Redesigning a three-helix minibinder against the type VII secretion factor EspC

The target is EspC, an excreted virulence factor of the type VII (ESX) family, here from an unclassified Nocardioides; the chain shown may be one domain of it. Everything below, structures and rankings alike, is computed, and nothing has been measured in a laboratory.

Target sequence: MVTVAAAAQALTADAERWTGVSEALGKAASAVGGLAVASGDFPSRGSVDTLYPSLMEKVTGLLVSGRNEAKEVSDELLDVKRVITSADENAKASIEQFWDYTF

Starting binder, 93 residues: MRRAVRRVRRIRARAGRRFRDFERELASILRDLRRLSRLARSIPPDSDSFSKLYRSRRALSSAKSSEELEVAVESFFRDVIEVLEELRRGLKR

Backbone model:
Amino acid sequence: MVTVAAAAQALTADAERWTGVSEALGKAASAVGGLAVASGDFPSRGSVDTLYPSLMEKVTGLLVSGRNEAKEVSDELLDVKRVITSADENAKASIEQFWDYTF
Amino acid sequence: MRRAVRRVRRIRARAGRRFRDFERELASILRDLRRLSRLARSIPPDSDSFSKLYRSRRALSSAKSSEELEVAVESFFRDVIEVLEELRRGLKR
Repeated sequence: MVTVAAAAQALTADAERWTGVSEALGKAASAVGGLAVASGDFPSRGSVDTLYPSLMEKVTGLLVSGRNEAKEVSDELLDVKRVITSADENAKASIEQFWDYTF
Repeated sequence: MRRAVRRVRRIRARAGRRFRDFERELASILRDLRRLSRLARSIPPDSDSFSKLYRSRRALSSAKSSEELEVAVESFFRDVIEVLEELRRGLKR
């Protein structure tokens, strides 16, 4: 049995954890950006000259995409929290009226 | 409550699909890291740093909760950055 208050707390906790995921990915993106700044120091080695920038792009792209997705998940969970908090007031009133009136 | 539960399920299902996409891109990144380290001859493929990376990647792929995911993301990308730093140092020689 889950009250709306308990559900709202769980949604908040889950949203905070998804925000943590988003922040972790953003921190990693900044750290990788620092590594890319030094790439011009490499001795030229054919495949290495192509592979290193391509790898940096893949890593950066994944980190940014994951950061944005995790943030979106958090925002959506908080939106569900807002909905159930409002609906719980109306749902409680509805259930009390329903028991009293029609059933 | 039924609509809210369905909405949470949809949010989690979409996140799960993104996890599968994320895992495929992680595998591609790992393959490129190994290829680059062999080409640069800077990090042995059986090094401690690669061993840590493969373990943390498995933890990331296996994460079932947002709490497990948060921990796994931090560990995995910390390990990726360590490998990248070693590689960059080797390439500069």

The site is a long, mostly helical surface on the target. Its middle is oily, lined by Leu25, Ala28, Val48, Leu51, Leu55 and Leu62. Acidic residues (Asp14, Glu69, Glu76, Asp79) mark one end, with Trp18 beside them and the aromatic tail of Trp99, Tyr101 and Phe103 close by. Leu35, Phe42 and Tyr52 lie towards the other end. The binder covers this surface with helix 1 and helix 3, while its helix 2 stays off the target.

Each mutant below is built on the running best and compared with it. Its swaps are carried forward only if it ranks higher; otherwise the running best stands.

1. V73D + I81V, both on helix 3, ranks lower than the running best in the predictions. The binder's Val73 sits against the target's Leu25, and Asp73 only grazes Val21 and Leu25. Ile81 covers Ala28, Ala31 and Val32; the shorter Val81 keeps Ala31 alone. A likely reason is that a charged side chain suits this oily patch poorly, though the two swaps are not separated.

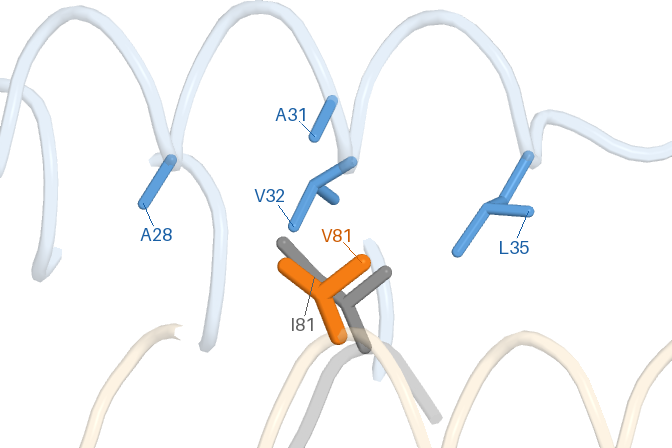
Close-up of I81V with the target's Ala28, Ala31, Val32 and Leu35; the old side chain is gray, the new one orange and the target's residues blue. The close-ups each come from a single predicted structure, whose polar contacts are dashed; the text follows the consensus of the predictions, so the two can differ.

2. L69F + R93Y is predicted to rank level with the running best, so neither swap is kept. On helix 3, the binder's Leu69 rests on the target's Trp18, whereas Phe69 moves its contact to Val21. Arg93, in the loose C-terminal end, merely brushes Pro43, and Tyr93 holds nothing steadily. One oily contact replacing another may explain the even result.

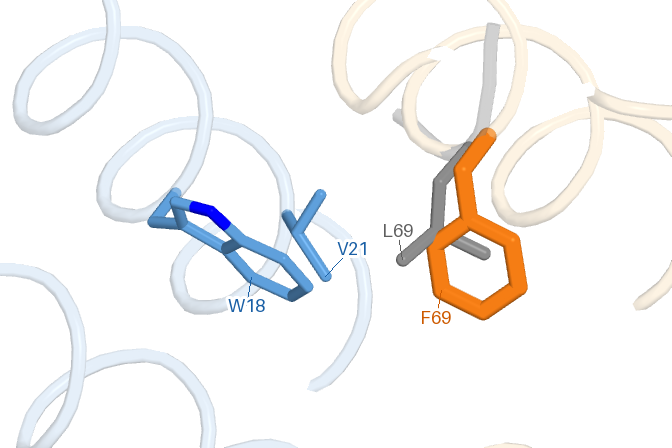
Close-up of L69F with the target's Trp18 and Val21.

3. A4L + A15Y + F22Y, all on helix 1, ranks about the same in the model, and the running best stands. Leu4 gains the target's Val83, and Tyr15 stays on Trp18 as Ala15 did. Phe22 sits on Leu62; Tyr22 keeps that contact and adds Gly66, with hydrogen bonds to Ser65 and to the backbone of Gly66. The contacts grow without a better ranking, and they don't show why.

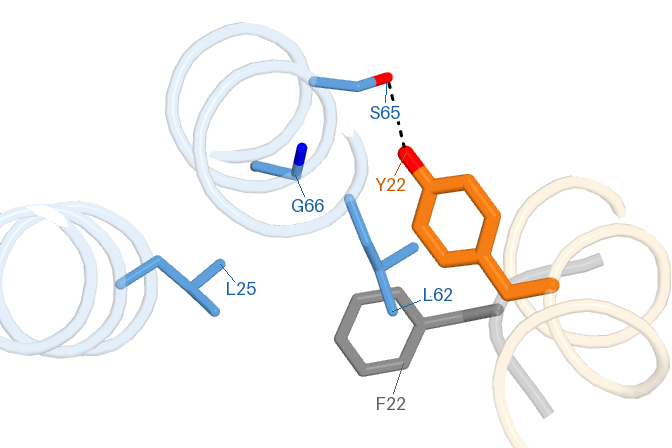
Close-up of F22Y with the target's Leu25, Leu62, Ser65 and Gly66.

4. R7Y + R18K ranks neither higher nor lower by prediction, and is set aside. Both positions lie on helix 1 over acidic target residues. Arg7 pairs with Asp79 and covers Val80; Tyr7 keeps only Val80. Arg18 has a salt bridge with Glu69, while Lys18 still touches Glu69 without one. Tyrosine's oily ring may partly make up for the lost charge at position 7.

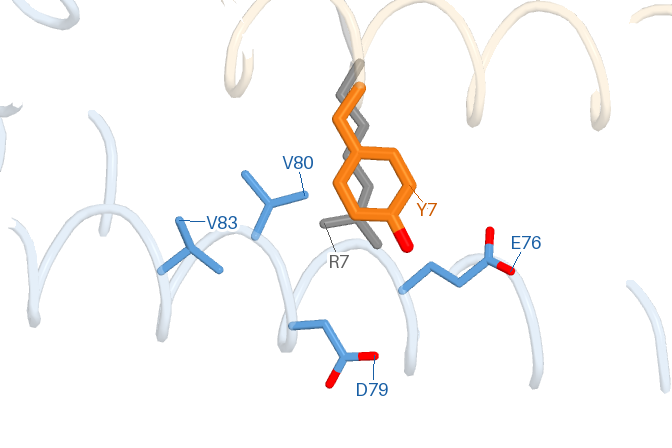
Close-up of R7Y with the target's Glu76, Asp79, Val80 and Val83.

5. A15N + L33I + L84Q is a mutant that ranks lower in the predictions. On helix 1, Asn15 stays on the target's Trp18 and Ile33 stays on Leu55. On helix 3, Leu84 covers Leu35 and Met56, and Gln84 trades Met56 for Leu55. Contact is largely kept, so the polar glutamine among oily neighbors is a possible cause, not a proven one.

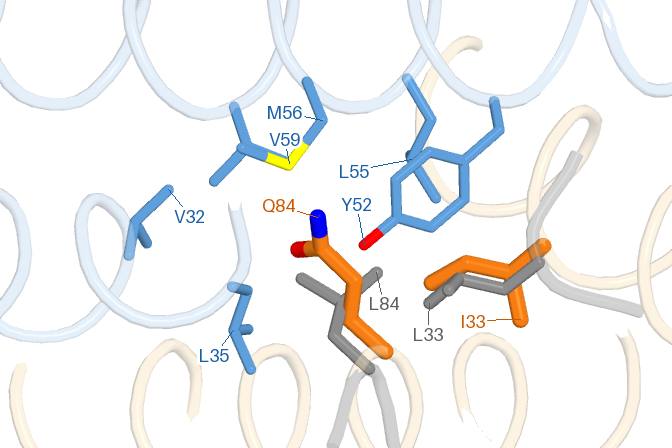
Close-up of L84Q and L33I with the target's Val32, Leu35, Tyr52, Leu55, Met56 and Val59.

6. I11Q + E74Y ranks far lower, as modelled. Helix 1's Ile11 lies against the target's Glu76 and Leu77; Gln11 loses Leu77. On helix 3, Glu74 sits on Ala24, which Tyr74 only skims. Contacts from the binder's Arg7 to Asp79 and Ala15 to Trp18 also disappear. Swapping an oily side chain for a polar one beside Leu77 probably costs something, but Tyr74 may share the blame.

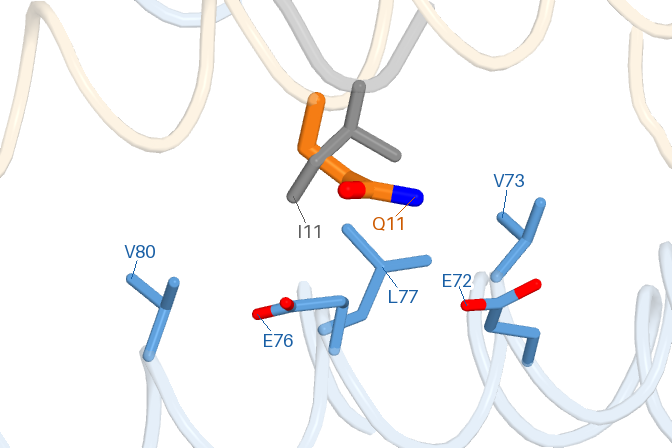
Close-up of I11Q with the target's Glu72, Val73, Glu76, Leu77 and Val80.

7. R18M + S28E + R93S comes out level in the computed ranking, leaving the running best in place. On helix 1, Met18 gives up Arg18's salt bridge with the target's Glu69 but still touches Glu69 and gains Trp18. Ser28 loses its hydrogen bond to Lys58 when it becomes glutamate, and Ser93 at the C-terminal end touches nothing steadily. Methionine's new oily contact may offset the lost charge pair.

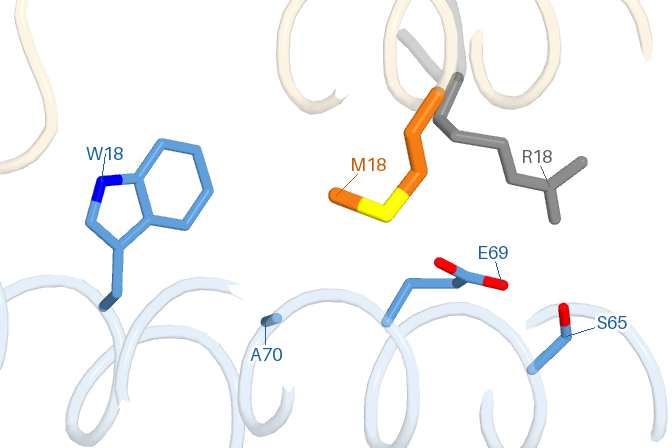
Close-up of R18M with the target's Trp18, Ser65, Glu69 and Ala70.

8. R14H + D48E ranks higher in the predictions and becomes the running best, so both swaps are carried forward. On helix 1, Arg14 forms a salt bridge with the target's Glu76; His14 gives that up for a light touch on Glu69. Position 48, on helix 2, has no steady target contact before or after. The contacts do not explain the gain, and the two swaps are not separated.

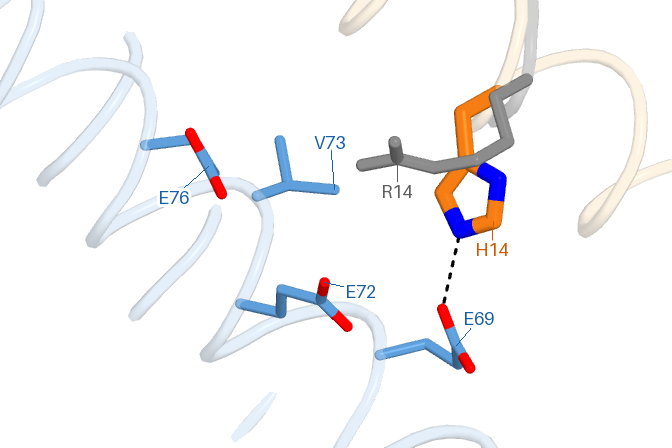
Close-up of R14H with the target's Glu69, Glu72, Val73 and Glu76.

9. S66N + E67D + L84I, all on helix 3, ranks lower than the new running best by prediction. Asn66 keeps Ser66's hydrogen bond to the target's Asp14 and its place on Trp18, and adds Arg17. Asp67 keeps the salt bridge with Arg17, and Ile84 still covers Leu35 and Met56. With every original contact at these positions preserved, the contact list offers no explanation.

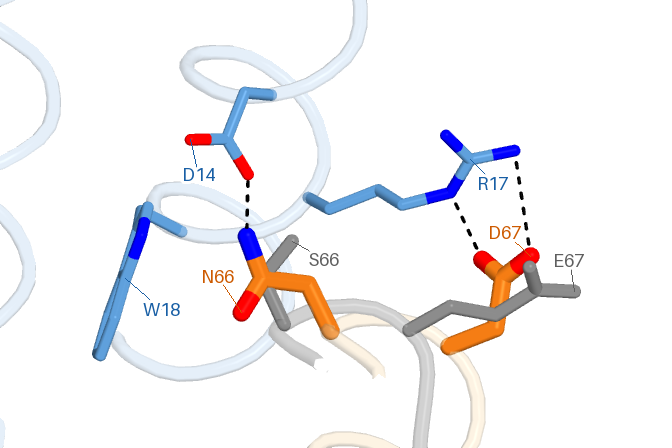
Close-up of S66N and E67D with the target's Asp14, Arg17 and Trp18.

10. V8K + E67D + E70V is predicted to rank far lower. On helix 1, Val8 sits on the target's Val80; Lys8 leaves it for Trp99 and a hydrogen bond to the backbone of Asp100. On helix 3, Asp67 loses the salt bridge with Arg17, and Val70 exchanges Gly20 for Arg17 while keeping Val21. Putting a charge where an oily side chain met Val80 may hurt, but three swaps changed together.

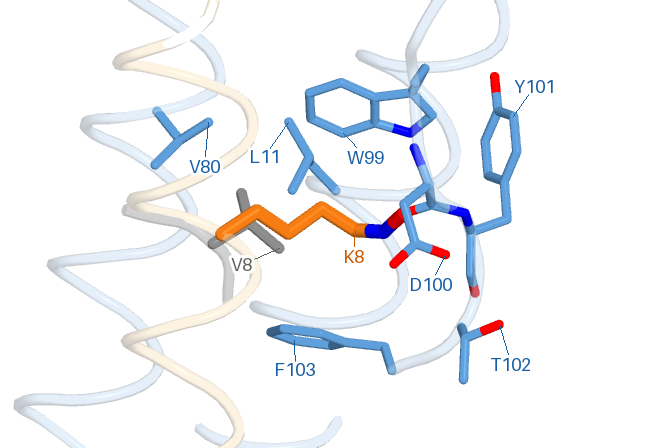
Close-up of V8K with the target's Leu11, Val80, Trp99, Asp100, Tyr101, Thr102 and Phe103.

11. A4K + V8T + L84D also ranks far lower in the model. The prediction does not place this mutant reliably on the target, so its new contacts cannot be read. What is at stake is clear from the running best: Val8 on the target's Val80, Leu84 on Leu35 and Met56, and Ala4 grazing Val80 and Ile84. A negative charge at position 84, facing oily residues, is a plausible contributor.

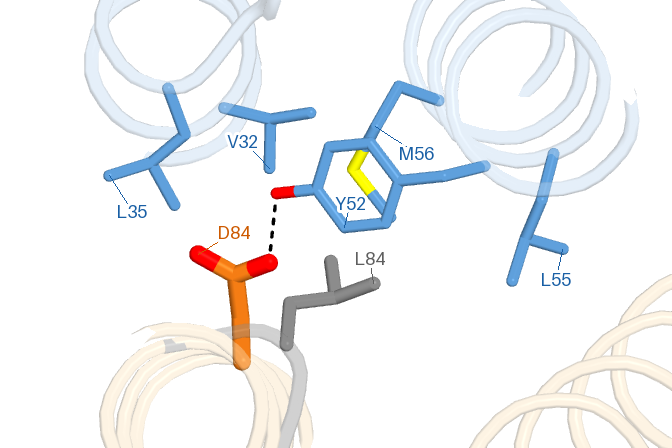
Close-up of L84D with the target's Val32, Leu35, Tyr52, Leu55 and Met56.

12. L39I + A40Q + R88F ranks lower in the computed order, and none of it is retained. Near the end of helix 1, Ile39 grazes the target's Ser47, Val48 and Leu51 just as Leu39 does, and Gln40 loses a faint touch on Arg45. On helix 3, Arg88 rests on Phe42, while Phe88 shifts to Leu35 and Ser39. The exchange of contacts gives no clear reason for the drop.

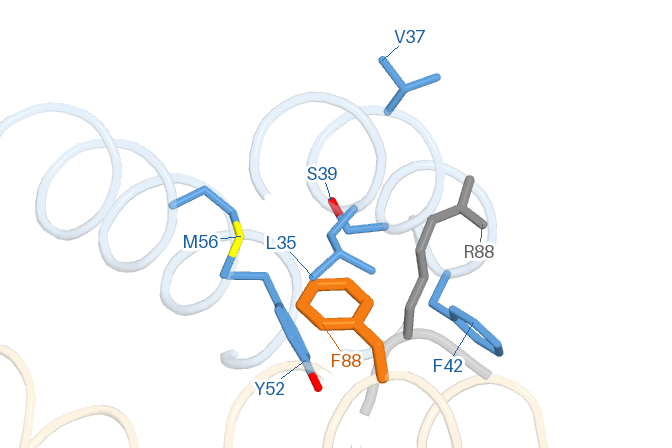
Close-up of R88F with the target's Leu35, Val37, Ser39, Phe42, Tyr52 and Met56.

13. V8S + E25L + L33D, all on helix 1, ranks far lower by prediction. Again the modelled placement is too uncertain to read new contacts. In the running best, Val8 covers the target's Val80, Glu25 lies on Leu62 and Leu33 on Leu55. Aspartate opposite Leu55 would set a charge against an oily side chain, a likely but unisolated cost.

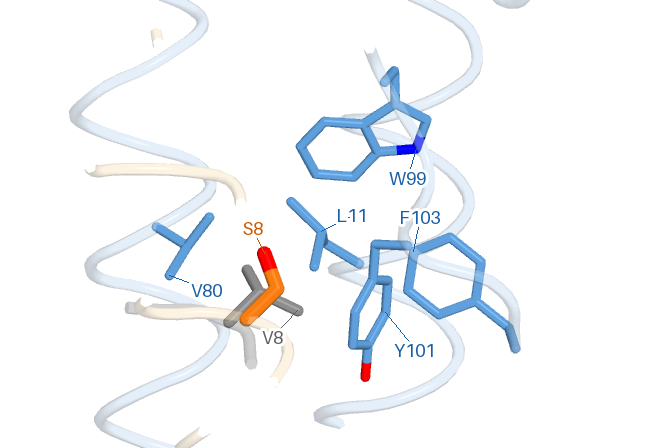
Close-up of V8S with the target's Leu11, Val80, Trp99, Tyr101 and Phe103.

14. A40I + E74Q + L91M has a predicted rank about equal to the running best's, which stays. On helix 1, Ile40 gains the target's Val48. On helix 3, Gln74 stays on Ala24 but drops Glu74's salt bridge with Lys27. Met91 keeps Phe42, gives up Val48 and a backbone hydrogen bond to Arg45, and adds Pro43 and Tyr52. Gains and losses may simply balance.

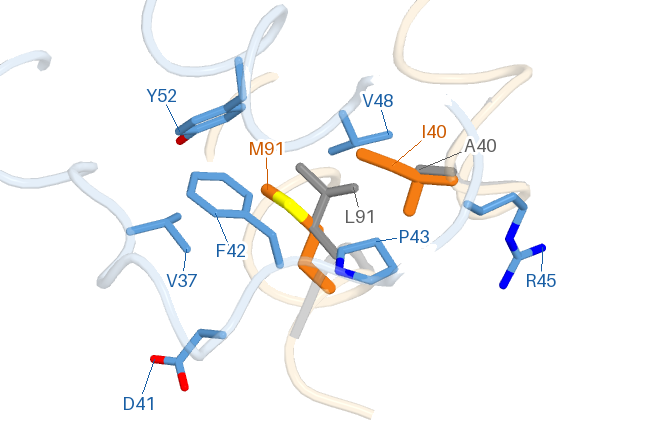
Close-up of L91M and A40I with the target's Val37, Asp41, Phe42, Pro43, Arg45, Val48 and Tyr52.

15. L36F + L39F, two swaps on helix 1, ranks lower in the predictions. Phe36 holds the same target residues as Leu36: Val48, Leu51 and Tyr52. Phe39 makes firmer contact with Ser47 and Val48 than Leu39 does. Elsewhere, the binder's Ser28 loses its hydrogen bond to Lys58 and Arg35 loses Leu51. The added bulk may disturb the fit nearby, though the contacts at the swapped positions don't show it.

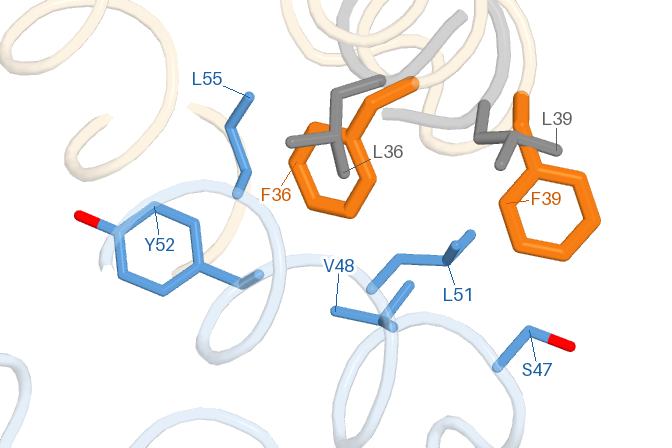
Close-up of L36F and L39F with the target's Ser47, Val48, Leu51, Tyr52 and Leu55.

16. M1F + L39N + L91P ranks lower as modelled, and the running best is unchanged. At the N-terminal end, Phe1 brushes the target's Ala91 and Ile95, little more than Met1 does. Asn39 gains Gly46, including a hydrogen bond to its backbone. On helix 3, Pro91 loses Phe42, Val48 and the backbone hydrogen bond to Arg45. Proline generally fits poorly inside a helix, which may contribute.

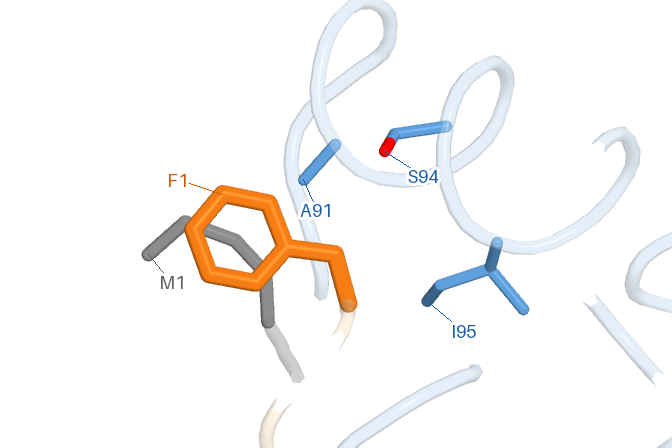
Close-up of M1F with the target's Ala91, Ser94 and Ile95.

17. S66A + L87I + L91I, all on helix 3, ranks higher in the predictions and is the new running best, with all three swaps carried forward. Ala66 loses Ser66's hydrogen bond to the target's Asp14 but stays on Trp18 and adds Arg17. Ile87 reaches Tyr52, which Leu87 did not. Ile91 gives up the backbone hydrogen bond to Arg45, keeps Phe42 and Val48, and adds Pro43 and Tyr52. The wider oily contact around Tyr52 may help, but no single swap can claim the gain.

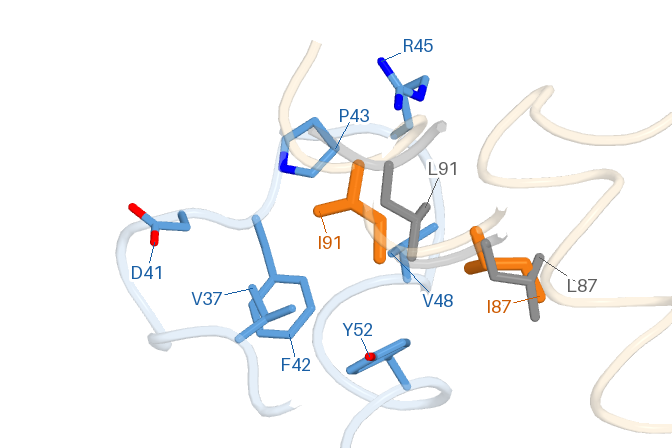
Close-up of L91I and L87I with the target's Val37, Asp41, Phe42, Pro43, Arg45, Val48 and Tyr52.

18. R7E + I11V + L36Q, on helix 1, is predicted to rank lower. Glu7 loses Arg7's salt bridge with the target's Asp79 and barely meets Val80. Val11 keeps Glu76 and Leu77 but not Val73. Gln36 stays on Leu51 and Tyr52, trades Val48 for Leu55, and adds a hydrogen bond to Tyr52's backbone. Glutamate near Asp79 sets like charges close together, a probable part of the loss.

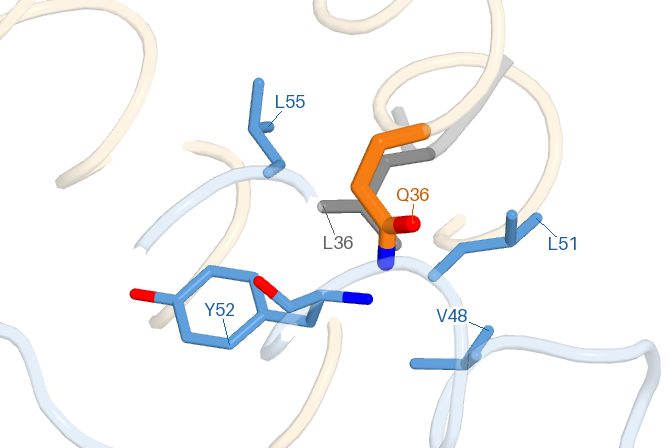
Close-up of L36Q with the target's Val48, Leu51, Tyr52 and Leu55.

19. A4V + R9V + R18K, again on helix 1, ranks about the same in the model and is not adopted. Val4 still only skims the target, now reaching Val83 and Trp99 as well as Val80 and Ile84. Val9 gains Tyr101, where Arg9 had no steady contact. Lys18 stays on Glu69 without Arg18's salt bridge. Small oily gains may offset that lost pairing.

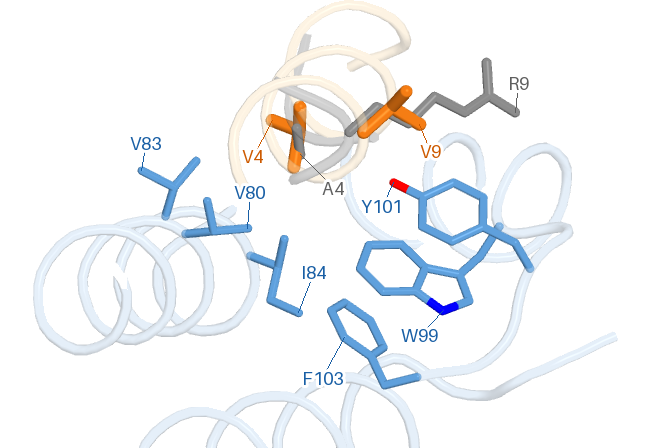
Close-up of A4V and R9V with the target's Val80, Val83, Ile84, Trp99, Tyr101 and Phe103.

The best design overall is the mutant from paragraph 17, which carries R14H, D48E, S66A, L87I and L91I and ranks higher than the start in the predictions. In its final model, His14 forms a hydrogen bond to the target's Glu69.

Final binder: MRRAVRRVRRIRAHAGRRFRDFERELASILRDLRRLSRLARSIPPDSESFSKLYRSRRALSSAKSAEELEVAVESFFRDVIEVLEEIRRGIKR

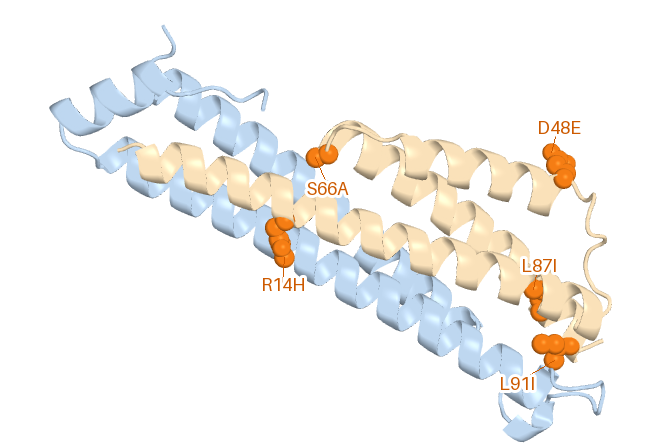
The whole final complex, with the target pale blue, the binder pale orange and the side chains that differ from the start shown as orange spheres.

What this target wants from a binder, as far as the predictions go, is two helices presenting a continuous oily face with charges at its edges. On helix 1, they favor keeping Val8 on the target's Val80, Ile11 by Leu77, Leu33 on Leu55 and Leu36 over Val48, Leu51 and Tyr52. On helix 3, they favor Val73 by Leu25, Ile81 by Ala31 and Val32, and Leu84 on Leu35 and Met56. Every mutant that changes one of these positions ranks lower, even with another oily side chain at 11, 33, 36, 81 or 84, but always alongside other swaps. Leu39 follows the same pattern despite its light contact.

Position 91 favors a flexible or branched oily side chain: the isoleucine mutant ranks higher, the methionine one level, the proline one lower. Ala66 and Ile87 belong to that same higher-ranking mutant, so their separate value is unknown, as is that of His14 and Glu48.

The edges look more forgiving. Arg18 can become lysine or methionine, and Ala4 leucine or valine, in mutants that hold level. Arg7 suits the acidic Asp79; tyrosine there also holds level, while glutamate appears in a mutant that ranks lower. The predictions advise against polar or charged side chains facing the oily middle, negative charge beside Asp79, and proline within helix 3. They also caution against counting contacts alone, since several mutants gain contacts without ranking higher.